Interviewer: How does an antibody grip a site made mostly of loops, where small side chains and exposed backbone lie among a few hydrophobic and charged groups? That is the problem posed by our target, an RlpA-like double-psi beta-barrel domain-containing protein from Agaricomycetes.

The target sequence is: MHLLTTLISLSFAYGMTSASLVGDATFFNPALGACGQVNGDNDLIVALSLDQFGTGSNCGRSIVANFQGASVVATVVDKCVGCASSDIDLSPAAFSQLASTDLGRIHGVSWDFI

The starting antibody Fv is: VH: QVQLQESGPGLVKPSETLSLTCTVSGFSVTFADNHWVRQAPGKGLEWLGVIFPSGYPLYNTPFTSRLTISVDTSKNQFSLKLSSVTAADTAVYYCARTTPSGDAHWGQGTLVTVSS VL: EIVLTQSPDFQSVTPKEKVTITCRASQSVRSVLHWYQQKPDQSPKLLIKHATTLVSGIPSRFSGSGSGTDFTLTINSLEAEDAATYYCQQLYRVPLTFGQGTKLEIK

Predicted starting complex, target first:
Amino acid sequence: MHLLTTLISLSFAYGMTSASLVGDATFFNPALGACGQVNGDNDLIVALSLDQFGTGSNCGRSIVANFQGASVVATVVDKCVGCASSDIDLSPAAFSQLASTDLGRIHGVSWDFI
Amino acid sequence: QVQLQESGPGLVKPSETLSLTCTVSGFSVTFADNHWVRQAPGKGLEWLGVIFPSGYPLYNTPFTSRLTISVDTSKNQFSLKLSSVTAADTAVYYCARTTPSGDAHWGQGTLVTVSS
Amino acid sequence: EIVLTQSPDFQSVTPKEKVTITCRASQSVRSVLHWYQQKPDQSPKLLIKHATTLVSGIPSRFSGSGSGTDFTLTINSLEAEDAATYYCQQLYRVPLTFGQGTKLEIK
Repeated sequence: MHLLTTLISLSFAYGMTSASLVGDATFFNPALGACGQVNGDNDLIVALSLDQFGTGSNCGRSIVANFQGASVVATVVDKCVGCASSDIDLSPAAFSQLASTDLGRIHGVSWDFI
Repeated sequence: QVQLQESGPGLVKPSETLSLTCTVSGFSVTFADNHWVRQAPGKGLEWLGVIFPSGYPLYNTPFTSRLTISVDTSKNQFSLKLSSVTAADTAVYYCARTTPSGDAHWGQGTLVTVSS
Repeated sequence: EIVLTQSPDFQSVTPKEKVTITCRASQSVRSVLHWYQQKPDQSPKLLIKHATTLVSGIPSRFSGSGSGTDFTLTINSLEAEDAATYYCQQLYRVPLTFGQGTKLEIK
């Protein structure tokens, strides 16, 4: 199996052809988003920075985010105006898969489109 | 108490630009989604578009090339411009706001007639 | 585009009767559907938000039910002032759309 034979290339064994983005994660309460659909706190969704959101071309795509051994898959539904280029703003449900919402903001989250 | 009030010319000539402003009081325009809706005489309601607190707009498909919605936070207003109007654009124009809790507040509406 | 189809288009009703108005969506809007009342020369007035939640200040004779694609507005014991046109609106997905309206008259 590809994953068993490539321990030294662990980041390559996940089948990714580019380096993951690294940034902060925060959370927000979703509503009508810039992709034109309503979401709620329990949906697994993400808002991206202006740089990553673009003109909406990434609407409906999924990302995978990783933090200290935890991971979550979230769908792009919104634009985050206050995000730095590699930051992500998650629903509470998505954020809580990575860390307690009591933290508010976590650093060193790696993520990429899938 | 939340209030929305439409203002602008009631008569617009064909091919010109229809321009309306919604003045909001009782809350900041940046704390809700702000919409334009119209109703042709004797007809139903037609959603035109929304502007989010961020200033990002979404438009109903037929209006994508003619419609601009904008916000002026310093005046607590949001605006509509509809270019190249025809008689088919004659309608009562409403501004409205919606919140995540489902609340919706509407202005009183303003009739805009497109005529030579 | 999500099409909302109301039924009936028109209904003439005796006071004190129960009235039901239906709204069918062409695809699921989950529960993100509002009901409005509009009287002549007035703006729409929100009655029911999110399919089932009665708006503060609206008489309890109004109620809403349903989710997904099938929704109902109910008026228990119709009053004379309830003569109006009623609209459903989905707010789930852009473009936001309205039903064609249901006109209620009092006999």

Designer: Every structure and outcome here is a computed prediction, and none is an assay measurement. H: and L: mark the binder's heavy and light chains, each numbered sequentially, and residues without a prefix belong to the target. Each mutant is made from, and compared with, the best design so far, called the template.

Interviewer: In CDR-H3, H:P100 rests against A31. What does H:P100R do?

Designer: It ranks far better and becomes the template. Arginine keeps the A31 contact and hydrogen-bonds to the backbone of N29, while L:Y92 gains packing against V38. A long hydrogen-bond donor probably suits this loop backbone, to which proline can donate nothing.

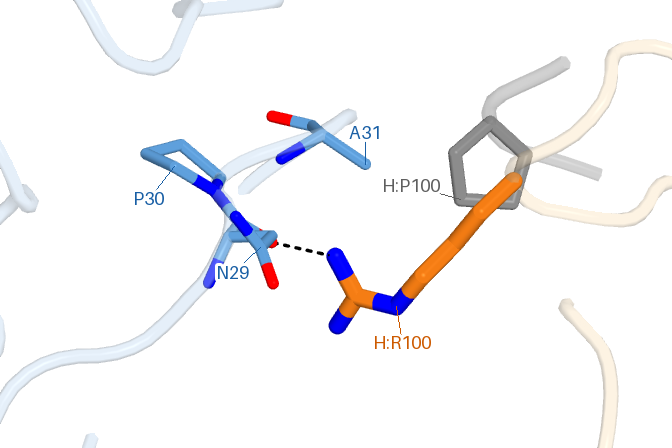
H:P100R beside N29, P30 and A31, with the old side chain gray, the new one orange and target residues blue. In every panel, a dashed line is a polar contact in that particular model; some don't hold up in repeat predictions, and the text doesn't count them.

Interviewer: H:S54, in CDR-H2, only grazes V81. What about H:S54D?

Designer: This mutant is predicted to bind more tightly, so the substitution is carried forward. Aspartate forms a salt bridge with K79 and settles against V81. The charge pairing seems to outweigh the loss of a hydrogen bond between L:Y92 and Q37.

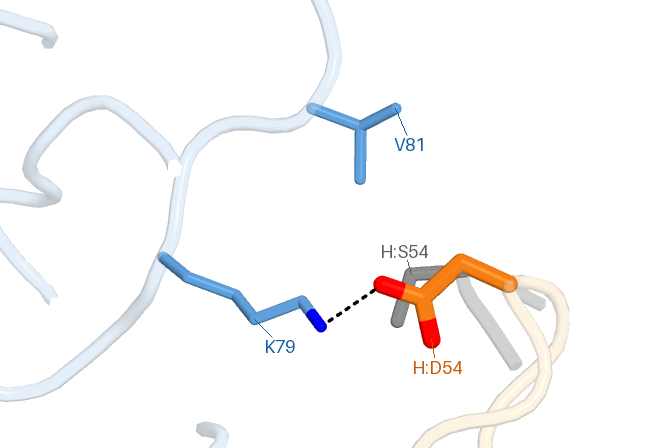
H:S54D with target residues K79 and V81.

Interviewer: L:R30, in CDR-L1, has a salt bridge with D43. How does L:R30G fare?

Designer: It scores below the template, and arginine stays. Glycine makes no lasting contact with the target, so the missing salt bridge is the likely cost.

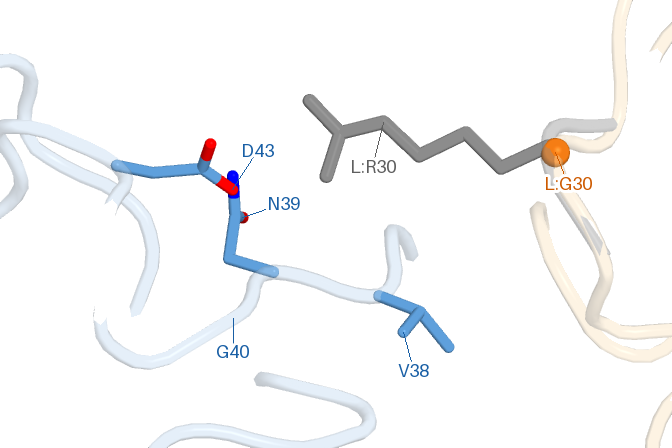
L:R30G with target residues V38, N39, G40 and D43.

Interviewer: H:Y56, in CDR-H2, lies against A34, K79 and the helix residue F53. What happens with H:Y56V?

Designer: Predicted binding is far weaker. Valine retains only the K79 contact, and L:Y92 loses its packing on V38. A short, branched side chain probably cannot span the surface that the ring covers.

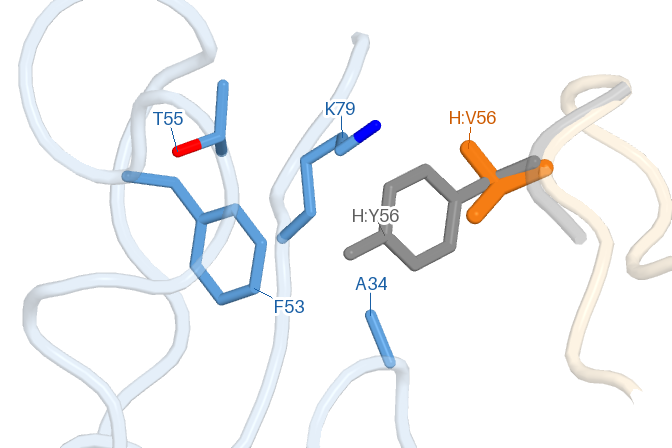
H:Y56V with target residues A34, F53, T55 and K79.

Interviewer: Nearby, H:L58 brushes G33, A34 and G36. And H:L58F?

Designer: By the model, it is far less likely to bind. Phenylalanine presses on A34, C35 and G36, while H:Y56 loses F53. My inference is that a rigid ring crowds this stretch of loop, so closer contact need not mean a better fit.

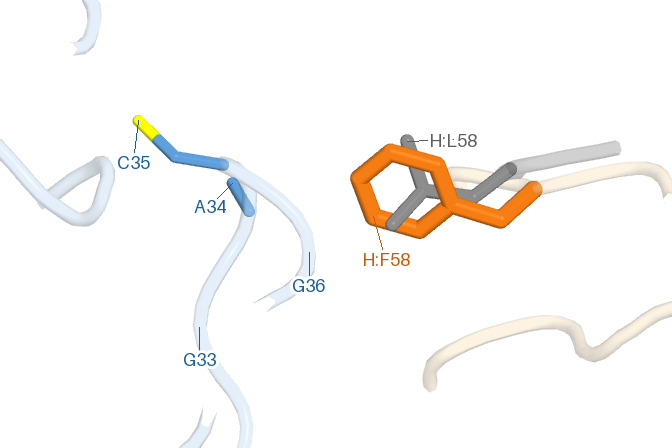
H:L58F with target residues G33, A34, C35 and G36.

Interviewer: H:F52, also in CDR-H2, covers the target's L32, G33 and A34. Where does H:F52V rank?

Designer: It ranks worse. Valine reaches only L32, which H:L58 now contacts too. H:D54 loses both its K79 salt bridge and its V81 contact, and H:Y56 comes away from F53. Valine may be too short, or branch too near the backbone, to keep its neighbors in position.

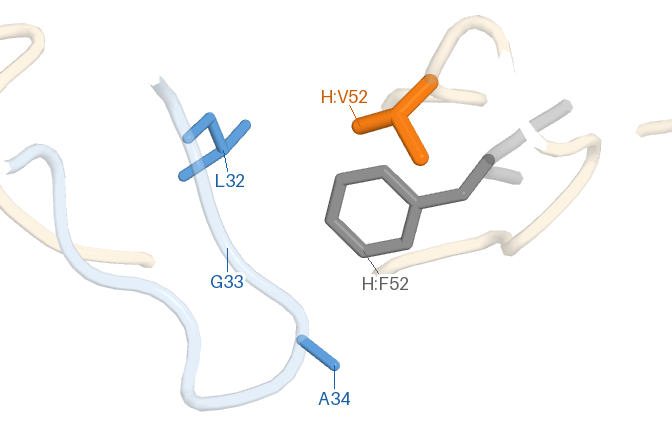
H:F52V with target residues L32, G33 and A34.

Interviewer: In CDR-L3, L:L91 makes only glancing contact with V38. Does L:L91H change anything?

Designer: It scores about level with the template, which keeps leucine. Histidine merely skims the target's L32 and V38, so neither side chain appears to contribute much.

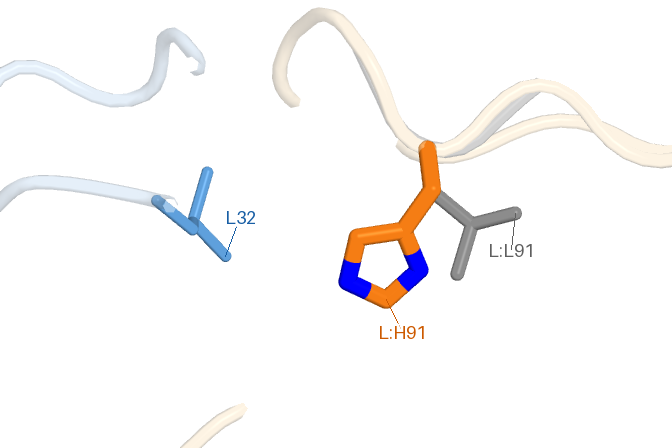
L:L91H with target residue L32.

Interviewer: Back at H:Y56, with its ring on A34, F53 and K79, what does H:Y56R give?

Designer: A mutant that ranks far worse. Arginine gains a salt bridge with D78 and still lies along K79, but that brings two positive charges together, and the A34 and F53 contacts disappear. Repulsion and the missing ring probably cost more than the new bridge returns.

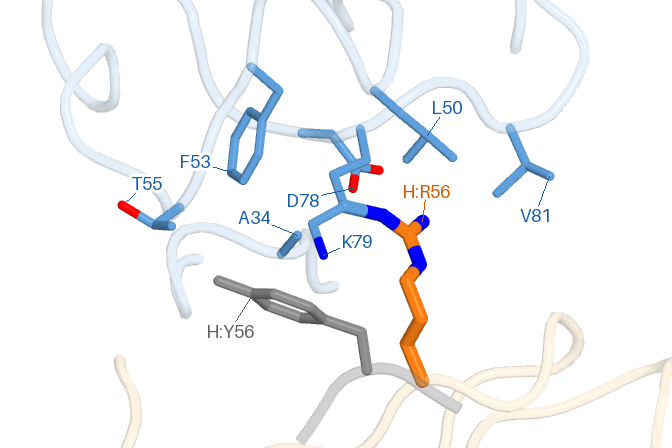
H:Y56R with target residues including A34, F53, D78 and K79.

Interviewer: L:R93, in CDR-L3, hydrogen-bonds to Q37. How does L:R93I compare?

Designer: Predicted binding is essentially unchanged, and the substitution is not kept. Isoleucine leans on Q37 without the hydrogen bond, which suggests that either kind of contact serves here.

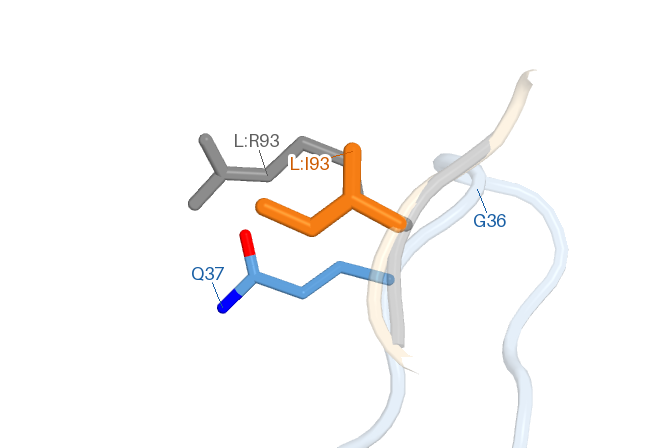
L:R93I with target residues G36 and Q37.

Interviewer: Its neighbor L:Y92 packs against Q37 and V38 and shares a backbone-to-backbone hydrogen bond with V38. What follows from L:Y92L?

Designer: It scores far below the template. The backbone bond survives, but the side-chain packing goes, and L:V32 loses its contact with V38 too. The broad tyrosine ring seems to cover this segment in a way leucine cannot.

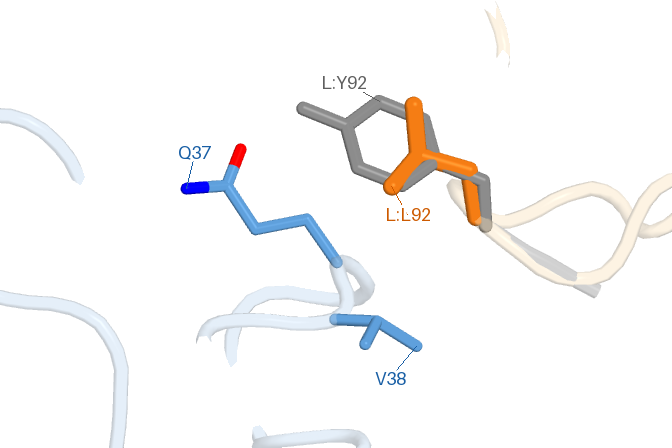
L:Y92L with target residues Q37 and V38.

Interviewer: H:F52 still sits over the target's L32, G33 and A34. What about H:F52L?

Designer: By the model, this mutant is more likely to bind, and it becomes the template. Leucine contacts only L32, and H:Y56 loses F53, as with valine. Here, though, H:D54 keeps its contacts, H:D33 gains packing on L32, and H:R100 gains a hydrogen bond to the P30 backbone and a salt bridge with D41. Leucine, smaller than phenylalanine but longer than valine, may let the surrounding loops seat better.

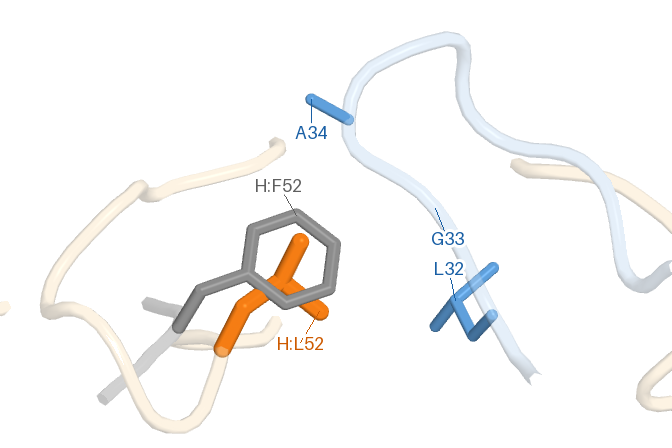
H:F52L with target residues L32, G33 and A34.

Interviewer: In this template, L:Y92 has the same packing on Q37 and V38 and the same backbone bond. How does L:Y92V do?

Designer: It is predicted to bind more weakly. Valine keeps only the backbone bond, and L:R30 trades its D43 salt bridge for a hydrogen bond to the V38 backbone. H:L52 picks up G33 and H:Y56 regains F53, but these apparently do not make up for the light chain's losses.

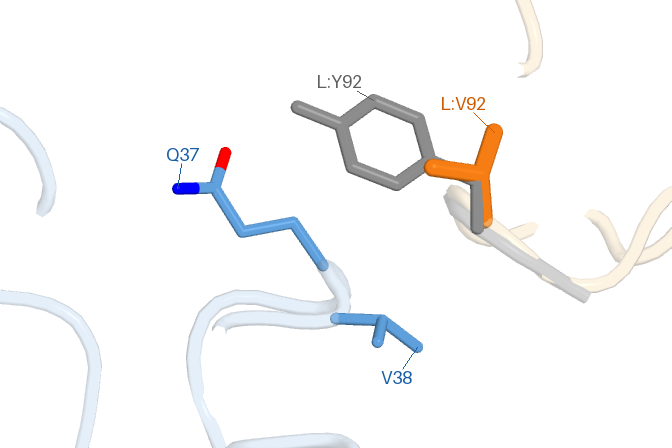
L:Y92V with target residues Q37 and V38.

Interviewer: H:L58 remains in light contact with G33, A34 and G36. What is the result of H:L58Y?

Designer: It ranks far worse. The model cannot place this mutant on the target reliably, so there are no contacts to interpret. Crowding by a ring would fit both this result and that of phenylalanine, but it remains a guess.

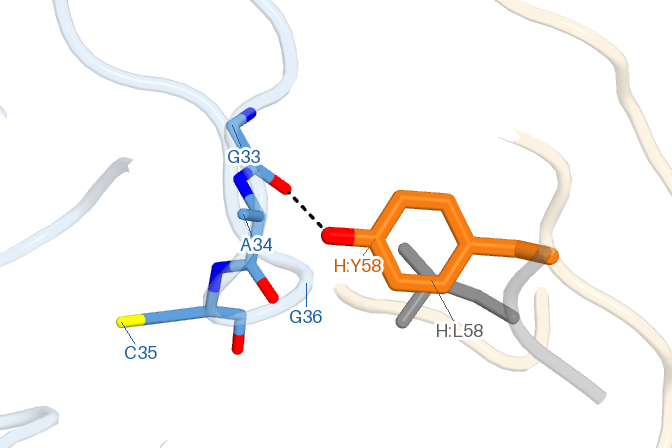
H:L58Y with target residues G33, A34, C35 and G36.

Interviewer: H:Y56 now rests on A34 and K79. And H:Y56H?

Designer: The two rank about equally, and tyrosine stays. Histidine holds both contacts and adds a hydrogen bond to K79, while H:D54 loses its salt bridge to that lysine and H:L52 gains G33. A flat ring probably preserves the packing, and the polar changes may cancel.

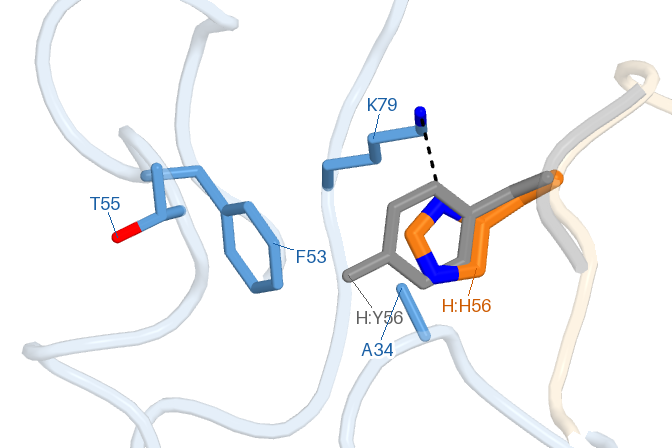
H:Y56H with target residues A34, F53, T55 and K79.

Interviewer: What if L:Y92T puts a small polar residue where tyrosine lies over Q37 and V38?

Designer: That mutant scores below the template. Threonine retains just the backbone bond with V38. Again L:R30 leaves D43 for the V38 backbone, and H:L52 gains G33. The resemblance to valine suggests that a hydroxyl cannot replace the ring's surface.

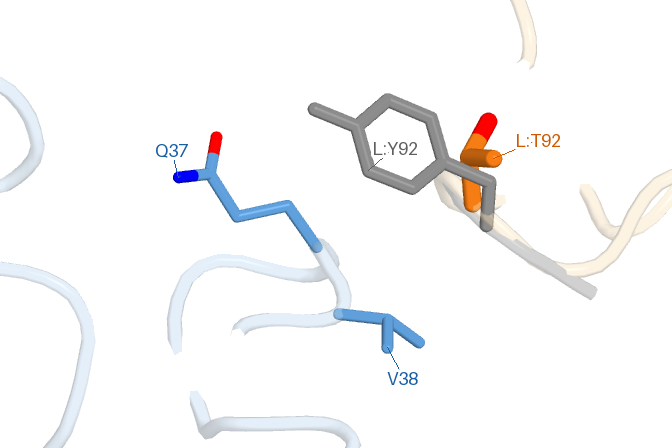
L:Y92T with target residues Q37 and V38.

Interviewer: How about H:L58M, at the leucine that skims G33, A34 and G36?

Designer: The model finds it about as likely to bind, so the template stands. Methionine fits against the target's L32, A34 and G36, while H:D33 loses L32. Its flexible chain can presumably adapt to a space that the rings cannot, though with no net benefit.

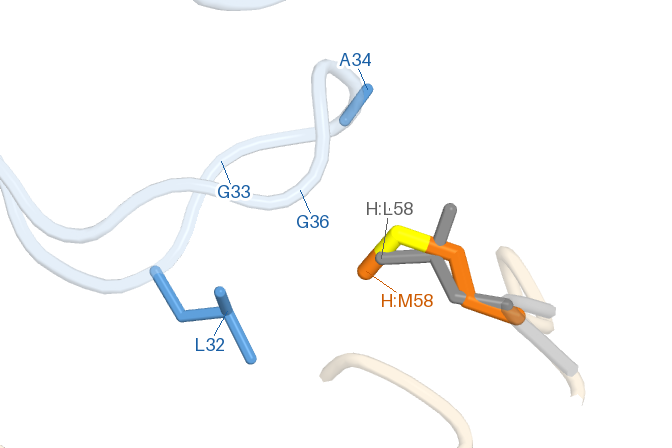
H:L58M with target residues L32, G33, A34 and G36.

Interviewer: H:Y56F removes the hydroxyl from the ring lying on A34 and K79. Where does that land?

Designer: About even with the template, so it is not adopted. Phenylalanine makes the same contacts. Taken with histidine, valine and arginine, this suggests that the ring matters and the hydroxyl is dispensable.

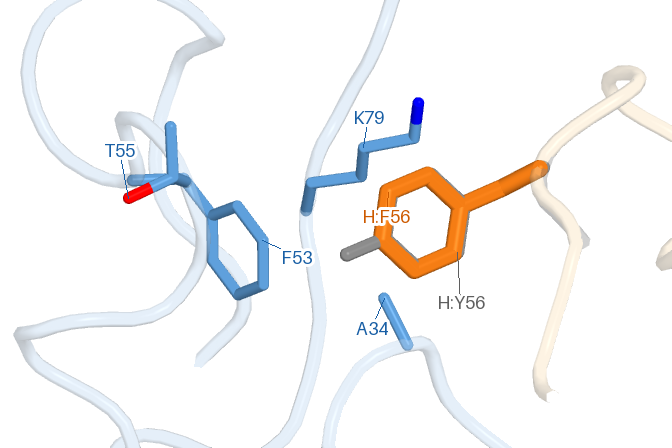
H:Y56F with target residues A34, F53, T55 and K79.

Interviewer: Which design ranks best overall?

Designer: The one carrying H:P100R, H:S54D and H:F52L, with the light chain unchanged. It ranks far better than the start, and its interface is predicted with confidence.

Its sequence is: VH: QVQLQESGPGLVKPSETLSLTCTVSGFSVTFADNHWVRQAPGKGLEWLGVILPDGYPLYNTPFTSRLTISVDTSKNQFSLKLSSVTAADTAVYYCARTTRSGDAHWGQGTLVTVSS VL: EIVLTQSPDFQSVTPKEKVTITCRASQSVRSVLHWYQQKPDQSPKLLIKHATTLVSGIPSRFSGSGSGTDFTLTINSLEAEDAATYYCQQLYRVPLTFGQGTKLEIK

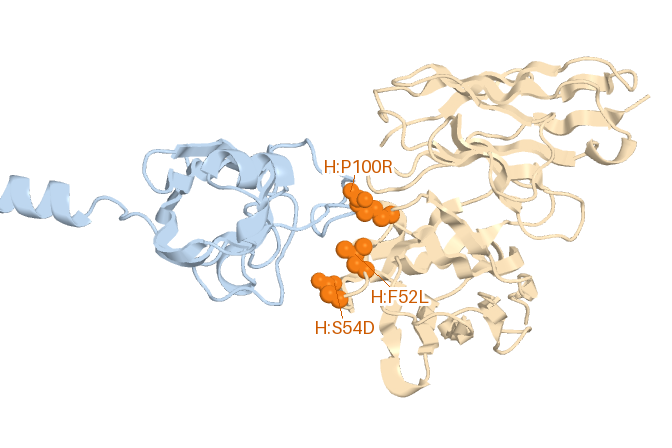
The whole final complex, with the target pale blue, the binder pale orange and the side chains from H:F52L, H:S54D and H:P100R as orange spheres.

Interviewer: So what does this target want from a binder?

Designer: The predictions favor charges matched to its own: H:R100 reaching D41 and the loop backbone at P30, H:D54 pairing with K79, and L:R30 pairing with D43. They also favor a flat ring at H:56 against A34 and K79, whether tyrosine, phenylalanine or histidine, and tyrosine at L:92 over Q37 and V38.

Along the target's L32 to G36 stretch, medium-sized, nonaromatic hydrophobic side chains do best: leucine at H:52, and leucine or methionine at H:58. Backbone hydrogen bonds from L:Y92 to V38 and from L:V94 to G36 complete the modelled grip, with H:D33 on L32 and L:V32 on V38. L:91 and L:93 each tolerate the one alternative tried.

The predictions argue against rings at H:58, valine at H:52, valine or arginine at H:56, smaller nonaromatic residues at L:92, and glycine in place of L:R30. Extra contacts at one position are no guarantee of improvement, and the favored side chains are those that also suit the rest of the interface.